# Mutating a minibinder against a DinB-like protein

The target is a DinB-like domain-containing protein from Micromonosporaceae.

Target sequence: MPLRDQPAQEPFESRDLELGAALGAWSEAQTLFQLELLGPLDAPGMDPTWLLRVVGHVLQAELVLFYGPHVDVSAFRSTRPEDGLYVGGETDITPSRLTEMLDELAAVEEGDAMPNWLCPAPDY

Starting binder sequence: MGFLITISKFKGKYIIKIYSSPKYQERIRDYIKKLYKYIYISFNTPIIIVESEEELEEVIEEVIKQ

In silico complex, binder last:
């Protein structure tokens, strides 16, 4: 029977605070990007949302953390416009996974390929 | 009820992402299908790409009306 129904044990507010703190800590430690971190943003009917924009010489990306455990990312290389837009996201993330995803974006700025969780957007 | 609209610029185009609560998500999707080309890349977010500030303003105005 379905044994994967294991709810999060922490209150939403605690998890949201941990993820927001991870975003903040990463942002304070970064030297590769111009950063804009906004949040928590209140919209009626939505849980608190965090917006992080990163702008480097190679990579531009926008990350939105919403409903606490969900993250959505769009990104492109300004140095390779022919590659187009990449998009991706993950649900039920932890602060350590969020930090790992952010570090992978920094690796792109330093010359790595786009991480596997960012996929080319379909044609418009 | 609320939503969050993010706007990025890429290759002279505007990338518009619309985040909304689940209740509003169907209404936004139904509306967007009538007006503009769009992409659903993530499990929860319509992405609209337009080529001009005029089109950008139109998308924003129509979404806000919801």
């Amino acid at each position: 029977m379905p044994l994967r129904d294991q709810p999060a044990q922490e209150p939403f507010e605690s998890r949201d605070l941990e993820l927001g703190a991870a975003l903040g800590a990463w942002s304070e430690a970064q030297t590769l990007f111009q950063l804009e971190l906004l949040g928590p943003l209140d919209a009626p009917g939505m849980d608190p949302t965090w917006l992080l924009r990163v702008v480097g010489h190679v990579l531009q990306a926008e990350l939105v953390l919403f409903y606490g455990p969900h993250v959505d990312v769009s990104a492109f290389r300004s140095t390779r416009p022919e590659d187009g837009l990449y998009v991706g996201g993950e649900t039920d993330i932890t602060p350590s996974r969020l930090t790992e995803m952010l570090d992978e974006l920094a690796a792109v700025e330093e010359g790595d390929a786009m991480p596997n969780w960012l996929c080319p957007a379909p044609d418009y | 009820m609320g939503f969050l609209i993010t706007i990025s610029k890429f290759k002279g185009k505007y990338i518009i992402k619309i985040y909304s609560s689940p209740k509003y998500q169907e209404r936004i999707r139904d509306y967007i299908k009538k007006l503009y080309k769009y992409i659903y890349i993530s499990f929860n977010t319509p992405i609209i790409i337009v080529e001009s500030e005029e089109e950008l303003e139109e998308v924003i105005e129509e979404v806000i009306k919801q």

All structures and outcomes here come from computation, not from experiment.

## 1. Binder positions 1 and 43

In which direction do arginine in place of Met1 and leucine in place of Phe43 push predicted binding? Downward. Both sit in loops: Met1 only grazes the target's Pro44, while Phe43 rests against its Phe66, His70 and Thr91. The variant has no reliable pose, and the two effects cannot be separated.

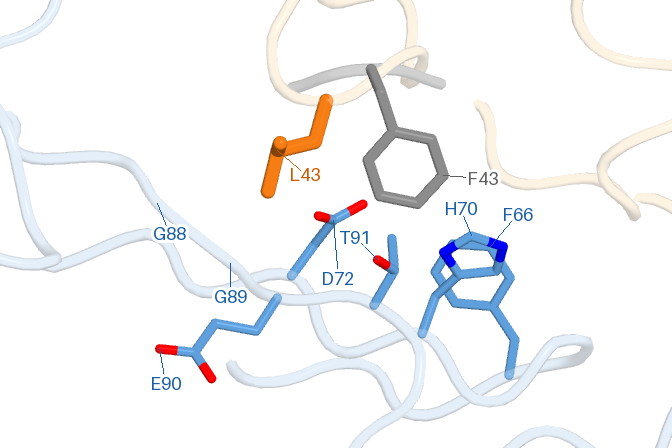
Leucine in place of Phe43 near target Phe66, His70 and Thr91, with the old side chain gray, the new one orange and target residues blue. Dashes in these pictures mark polar contacts in a single prediction; the text goes by what most predictions agree on, which may be fewer bonds.

## 2. Binder positions 6 and 41

Is the variant with lysine in place of Thr6 and proline in place of Ile41 an improvement? No, it is a large predicted step backward. Thr6, in the first strand, touches the target's Leu51 and hydrogen-bonds to its Glu62; Ile41 has no lasting contact. Lysine could in principle pair with glutamate, but no convincing complex emerges. Proline may disrupt the third strand, though either mutation could be responsible.

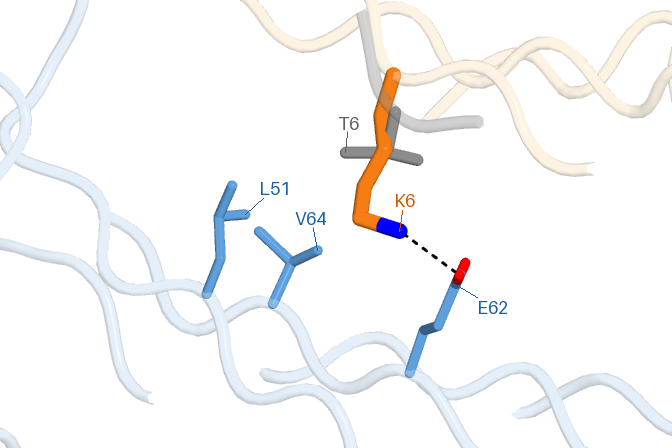
Lysine in place of Thr6, with target Leu51, Glu62 and Val64.

## 3. Binder position 19

With proline in place of Tyr19, should we expect the binder to improve? No, expect a decline. This second-strand tyrosine lies against the target's Val64, Phe66 and Asp72. Proline removes both the aromatic ring and a backbone hydrogen-bond donor, which may explain why the pose becomes uncertain.

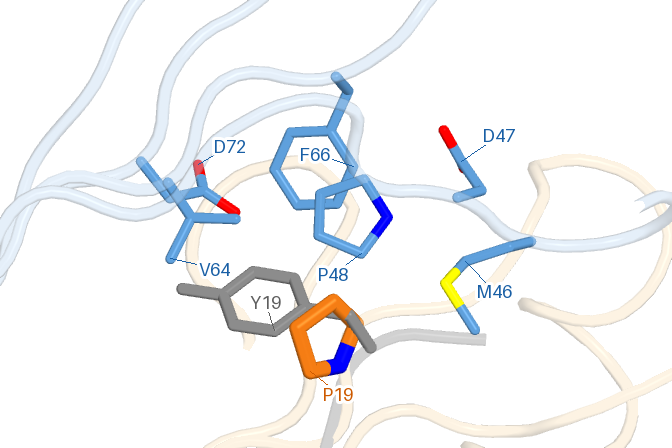
Proline in place of Tyr19, with target Val64, Phe66 and Asp72.

## 4. Binder positions 1 and 21

Which way do leucine in place of Met1 and glutamate in place of Ser21 move predicted binding? Downward. Both original loop residues sit at the fringe, Met1 by the target's Pro44 and Ser21 by its Gly45, Met46 and Tyr67. Such light contacts do not explain why the variant lacks a dependable pose.

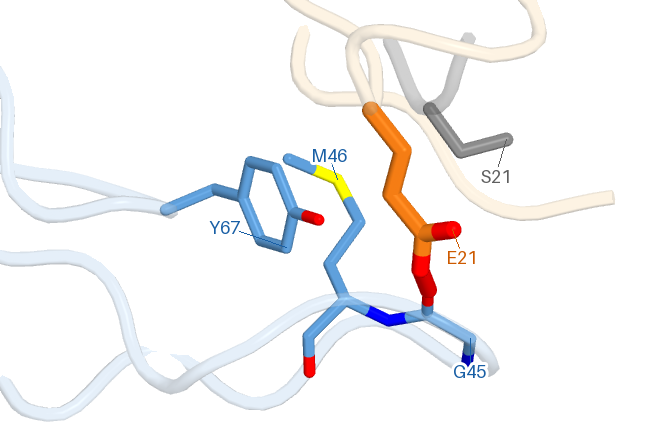
Glutamate in place of Ser21, with target Gly45, Met46 and Tyr67.

## 5. Binder positions 15 and 19

Do valine in place of Ile15 and tryptophan in place of Tyr19 improve on the best design so far? No, the prediction is a step backward, with no trustworthy pose. Valine shortens the second-strand side chain that reaches the target's Leu85, while tryptophan enlarges the ring facing its Val64 and Phe66. Either could spoil the fit.

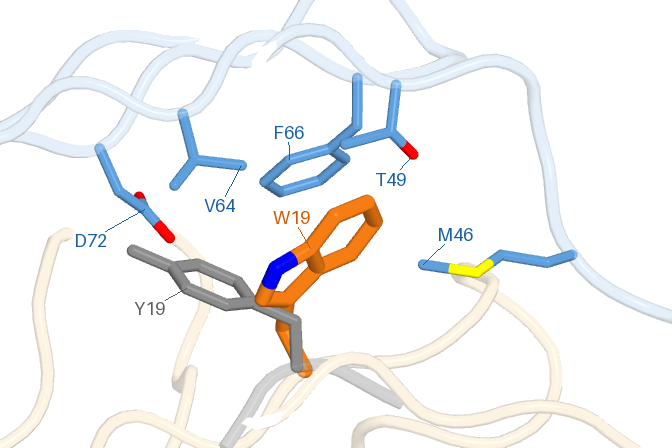
Tryptophan in place of Tyr19, with target Val64, Phe66 and Asp72.

## 6. Binder position 17

If we put leucine in place of Lys17, should we expect an improvement? No, expect weaker binding. From the second strand, Lys17 forms a salt bridge with the target's Glu62 and a hydrogen bond with its Ser74. Leucine can make neither, and the pose becomes unreliable, suggesting that this spot needs a polar partner.

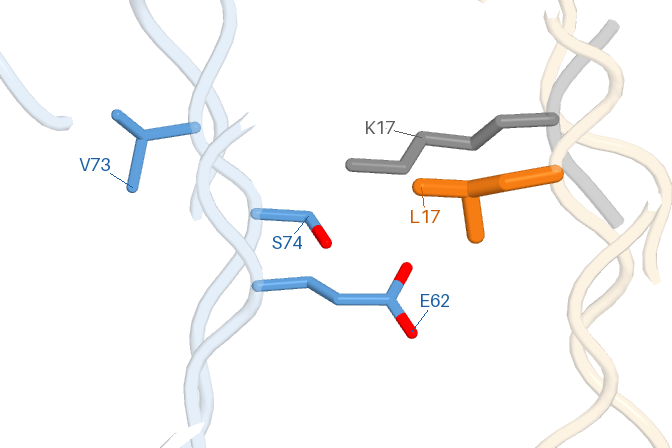
Leucine in place of Lys17, with target Glu62, Val73 and Ser74.

## 7. Binder position 4

In which direction does isoleucine in place of Leu4 push predicted binding? Upward. Leucine, in the first strand, meets the target's Leu41; isoleucine keeps that contact and adds Ala43, Met46 and Thr49. Branching nearer the backbone suits a strand and appears to fit this largely nonpolar patch better. The variant becomes the best design so far, and Ile4 is carried forward.

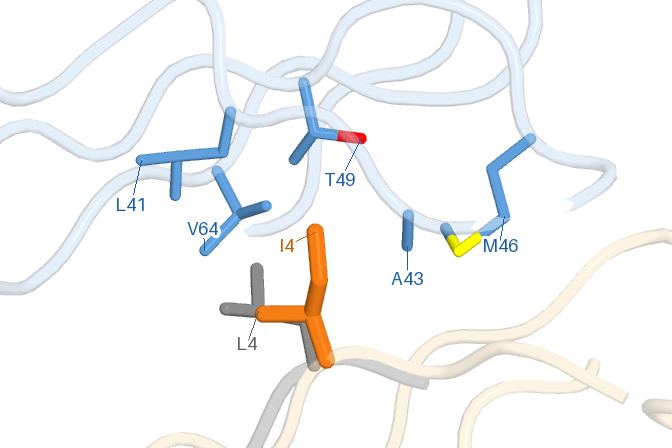
Isoleucine in place of Leu4, with target Leu41, Ala43, Met46 and Thr49.

## 8. Binder positions 19 and 21

Is the variant with aspartate in place of both Tyr19 and Ser21 an improvement? No, it is predicted to be much worse and finds no reliable pose. Tyr19 now hydrogen-bonds to the target's Asp72 besides covering its Val64 and Phe66. Aspartate gives up the ring and may repel Asp72, although the added charge near the target's Met46 and Tyr67 could also contribute.

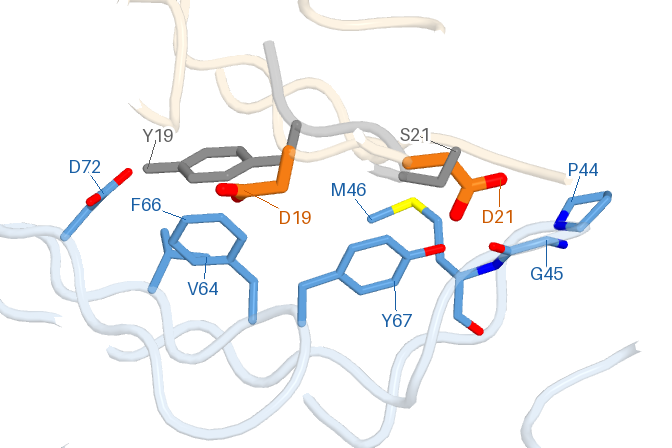
Aspartate in place of Tyr19 and Ser21, laid onto the earlier design's pose, with target Met46, Val64, Phe66, Tyr67 and Asp72.

## 9. Binder positions 6 and 20

Should we expect a gain from leucine in place of Thr6 and arginine in place of Ser20? No, expect a steep decline, with no convincing complex. Leucine cannot supply threonine's hydrogen bond to the target's Glu62. Arginine adds bulk and charge to a loop where serine only brushes the target's Met46 and Tyr67. Either change might matter.

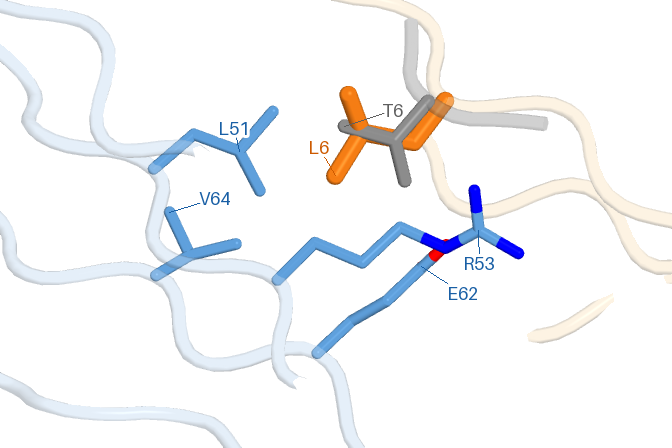
Leucine in place of Thr6, with target Leu51, Arg53 and Glu62.

## 10. Binder positions 27 and 43

Where do lysine in place of Arg27 and aspartate in place of Phe43 take predicted binding? Downward. Position 27, in a helix, has no lasting target contact before or after. Phe43 rests on the target's Thr91, whereas aspartate merely skims its His70 and Asp72. Hydrogen bonds from binder Lys11 to the target's Pro81 backbone and from binder Tyr19 to Asp72 also disappear, possibly contributing to the decline.

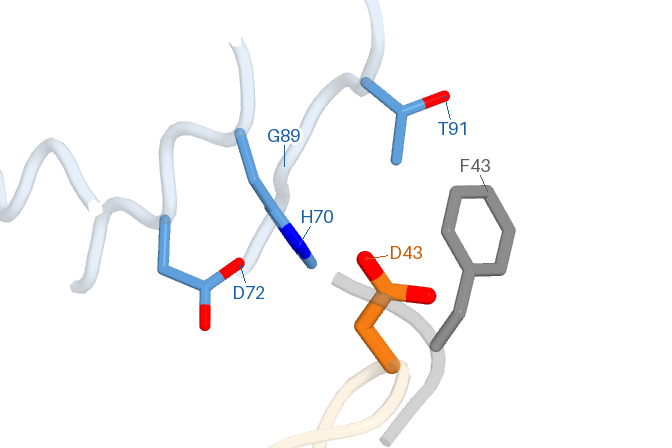
Aspartate in place of Phe43, with target His70, Asp72 and Thr91.

## 11. Binder position 41

Does leucine in place of Ile41 improve on the best design so far? No, it is a predicted step backward. Leucine reaches the target's Val87, where isoleucine has no persistent partner. But binder Ile4 loses the target's Ala43, Pro22 loses Tyr67, and Tyr19 loses its hydrogen bond to Asp72. One local gain seems to be outweighed by losses across the interface.

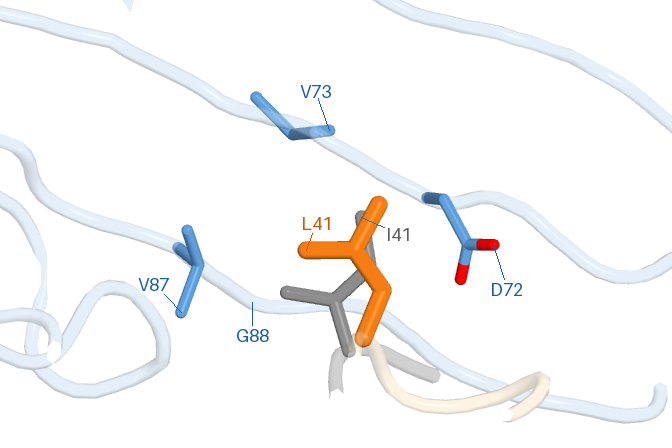
Leucine in place of Ile41, with target Asp72, Val87 and Gly88.

## 12. Binder positions 20 and 21

If we introduce histidine in place of Ser20 and isoleucine in place of Ser21, should we expect improvement? No, expect a large decline, without a dependable pose. Both serines lie lightly against the target's Met46 and Tyr67. Perhaps this loop has little room for larger side chains, or needs serine to hold its shape.

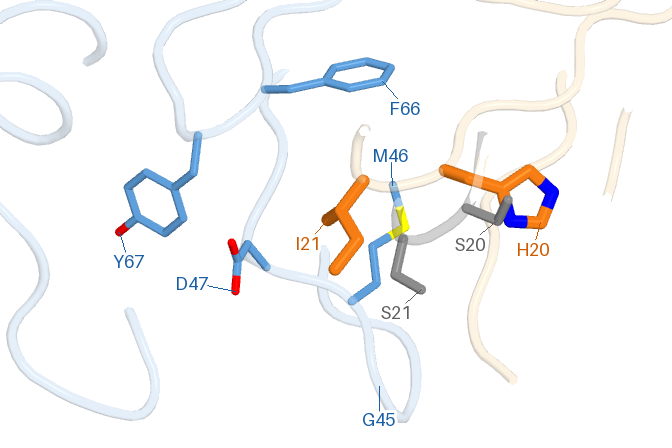
Histidine in place of Ser20 and isoleucine in place of Ser21, with target Gly45, Met46 and Tyr67.

## 13. Binder positions 43 and 44

In which direction do aspartate in place of Phe43 and arginine in place of Asn44 push predicted binding? Sharply upward. Position 43 gives up the target's Thr91 and has no lasting partner. In the fourth strand, where asparagine had none, Arg44 forms a salt bridge with the target's Asp47 and lies against its Phe66. Arginine suits such a site, offering charge to the acid and a flat face to the ring.

The pose also shifts. Binder Tyr19 gains the target's Leu51 and a hydrogen bond to Glu62, and binder Ile39 gains Tyr124, while Ile4 loses Leu41, Ala43 and Met46. Since Asp43 also appears in the weaker variant 10, Arg44 is a tempting explanation, but it is never tested alone. Both mutations are carried forward.

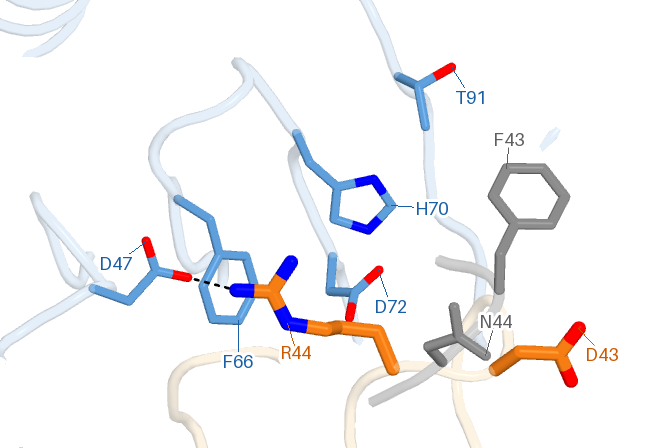
Aspartate in place of Phe43 and arginine in place of Asn44, with target Asp47, Phe66, His70 and Thr91.

## 14. Binder positions 2 and 47

Is the variant with proline in place of Gly2 and valine in place of Ile47 an improvement? Yes, a predicted improvement. Glycine's backbone hydrogen bond to the target's Gly45 gives way to a proline ring nestled against Ala43, Gly45 and Met46, which may also stiffen the binder's loop. In the fourth strand, the shorter valine largely withdraws from the target's Leu85, while binder Ile15 picks up that contact. Binder Ile4 regains the target's Leu41, and Ser8 hydrogen-bonds to its Arg53. The credit cannot be divided, and both mutations are kept.

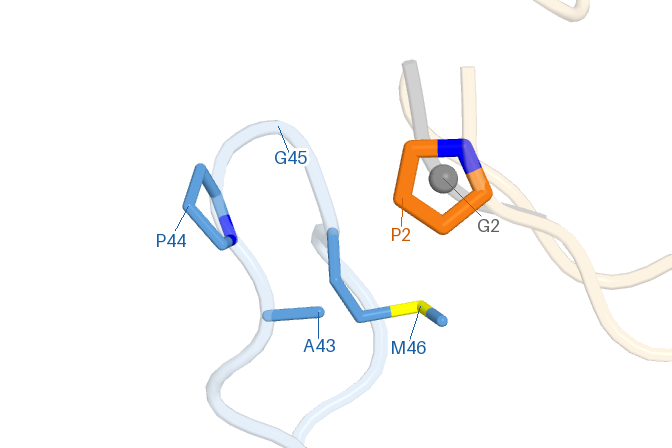
Proline in place of Gly2, with target Ala43, Gly45 and Met46.

## 15. Binder position 10

With valine in place of Phe10, should we expect the binder to improve? No, expect a decline. This first-strand ring touches the target's Phe76, Pro81 and Gly84. Valine loses Pro81 but gains Tyr124, including a backbone hydrogen bond. Elsewhere, binder Ile15 loses the target's Leu85 and Ile39 loses Val87. New polar contacts apparently cannot replace the nonpolar fit that the ring supports.

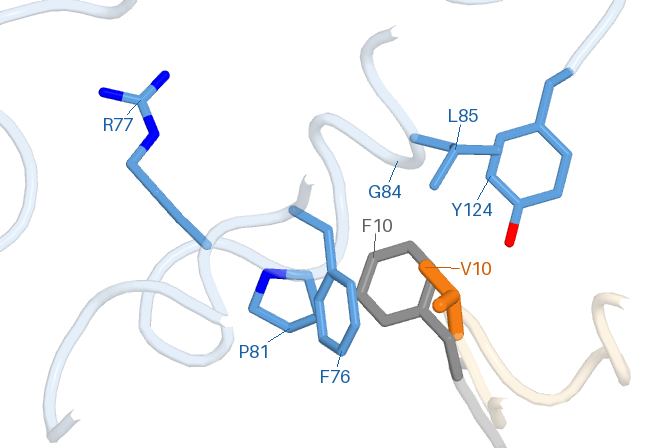
Valine in place of Phe10, with target Phe76, Pro81, Gly84 and Tyr124.

## 16. Binder position 4

Which way does phenylalanine in place of Ile4 move predicted binding? Far downward. The ring touches the same target residues, Leu41 and Met46, yet binder Tyr19 loses close contact with the target's Leu51 and Glu62, and Pro22 with its Asp47. Binder Lys11 and Lys17 gain hydrogen bonds, but the extra bulk may lever other parts of the binder away.

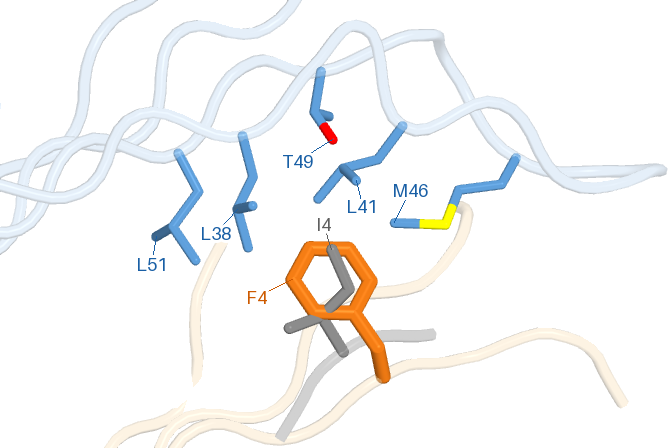
Phenylalanine in place of Ile4, with target Leu41, Met46 and Leu51.

## 17. Binder positions 6 and 20

Do arginine in place of Thr6 and isoleucine in place of Ser20 improve on the best design so far? No, they are a large predicted step backward. Arginine trades threonine's hydrogen bond to the target's Glu62 for a salt bridge and reaches its Leu51; position 20 stays peripheral. However, binder Ile7 and Ser8 lose their hydrogen bonds to the target's Arg53, and binder Lys17 sits less snugly against Glu62. Arginine may crowd this charged cluster, though isoleucine could share the blame.

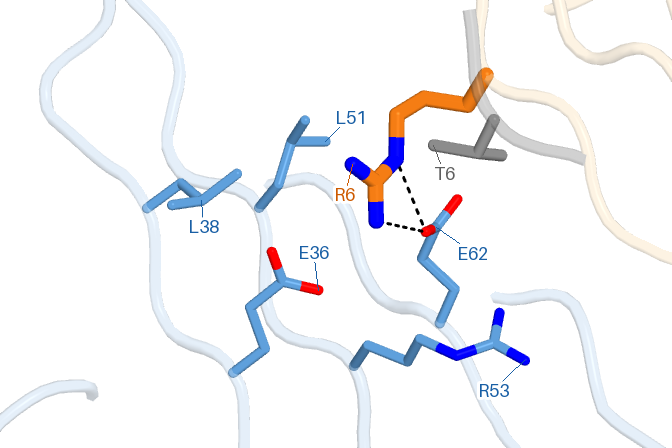
Arginine in place of Thr6, with target Leu51, Arg53 and Glu62.

## 18. Binder positions 10 and 47

Should we expect a gain from leucine in place of Phe10 and phenylalanine in place of Val47? No, expect a steep decline. Leu10 keeps the target's Phe76 and Gly84 but swaps Pro81 for Leu85, while Phe47 presses on Leu85 and Val87. Binder Ile7 loses its backbone hydrogen bond to the target's Arg53, and Tyr19 its close fit against Glu62. As with valine, removing the ring at position 10 costs the Pro81 contact, but crowding by Phe47 may also matter.

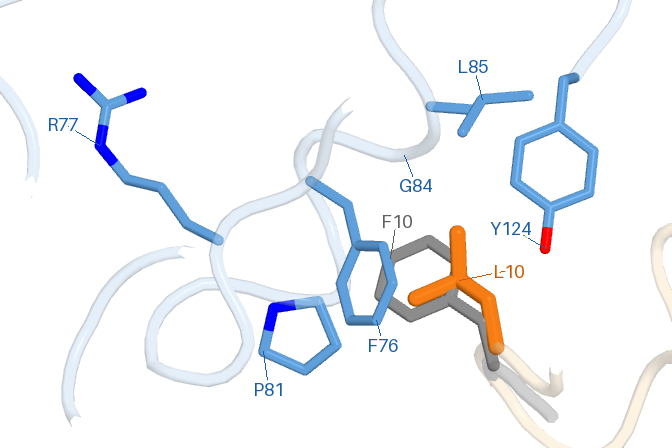
Leucine in place of Phe10, with target Phe76, Pro81, Gly84 and Leu85.

## What does this target want from a binder?

The best design overall is variant 14, which carries Pro2, Ile4, Asp43, Arg44 and Val47. It is predicted to bind far better than the start, with a confidently modelled interface.

Final binder sequence: MPFIITISKFKGKYIIKIYSSPKYQERIRDYIKKLYKYIYISDRTPVIIVESEEELEEVIEEVIKQ

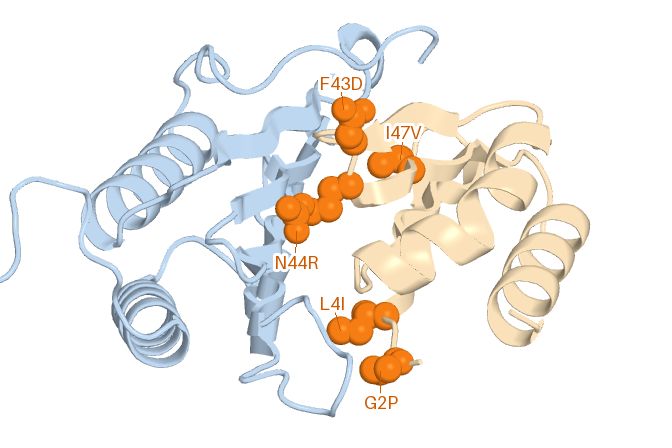
The final complex, with the target pale blue, the binder pale orange and side chains that differ from the start as orange spheres.

The predictions favor nonpolar side chains of the right size. Binder Pro2 and Ile4 cover the target's loop from Leu41 to Met46, with isoleucine preferred over leucine or phenylalanine at position 4. They favor aromatic rings at binder positions 10 and 19: phenylalanine against the target's Phe76, Pro81 and Gly84, and tyrosine against its Pro48, Leu51 and Val64. Binder isoleucines 15, 39, 41 and 49 extend the surface over the target's Leu85, Val87, Pro122 and Tyr124.

They also favor polar partners for the target's charges. Its Glu62 takes binder Lys17 and the hydroxyls of Thr6 and Tyr19, and its Asp47 takes Arg44. Its Asp72 hydrogen-bonds to binder Ser42 and Thr45, and its Arg53 to Ser8 and the Ile7 backbone.

The predictions argue against proline in the strand positions tried, a nonpolar residue at 17 and a smaller side chain at 10. Enlarging Thr6, Ser20 or Ser21 also looks unfavorable, though those mutations are only tested in pairs. Above all, a new contact is not enough: several variants gain one and still fare worse as contacts elsewhere give way.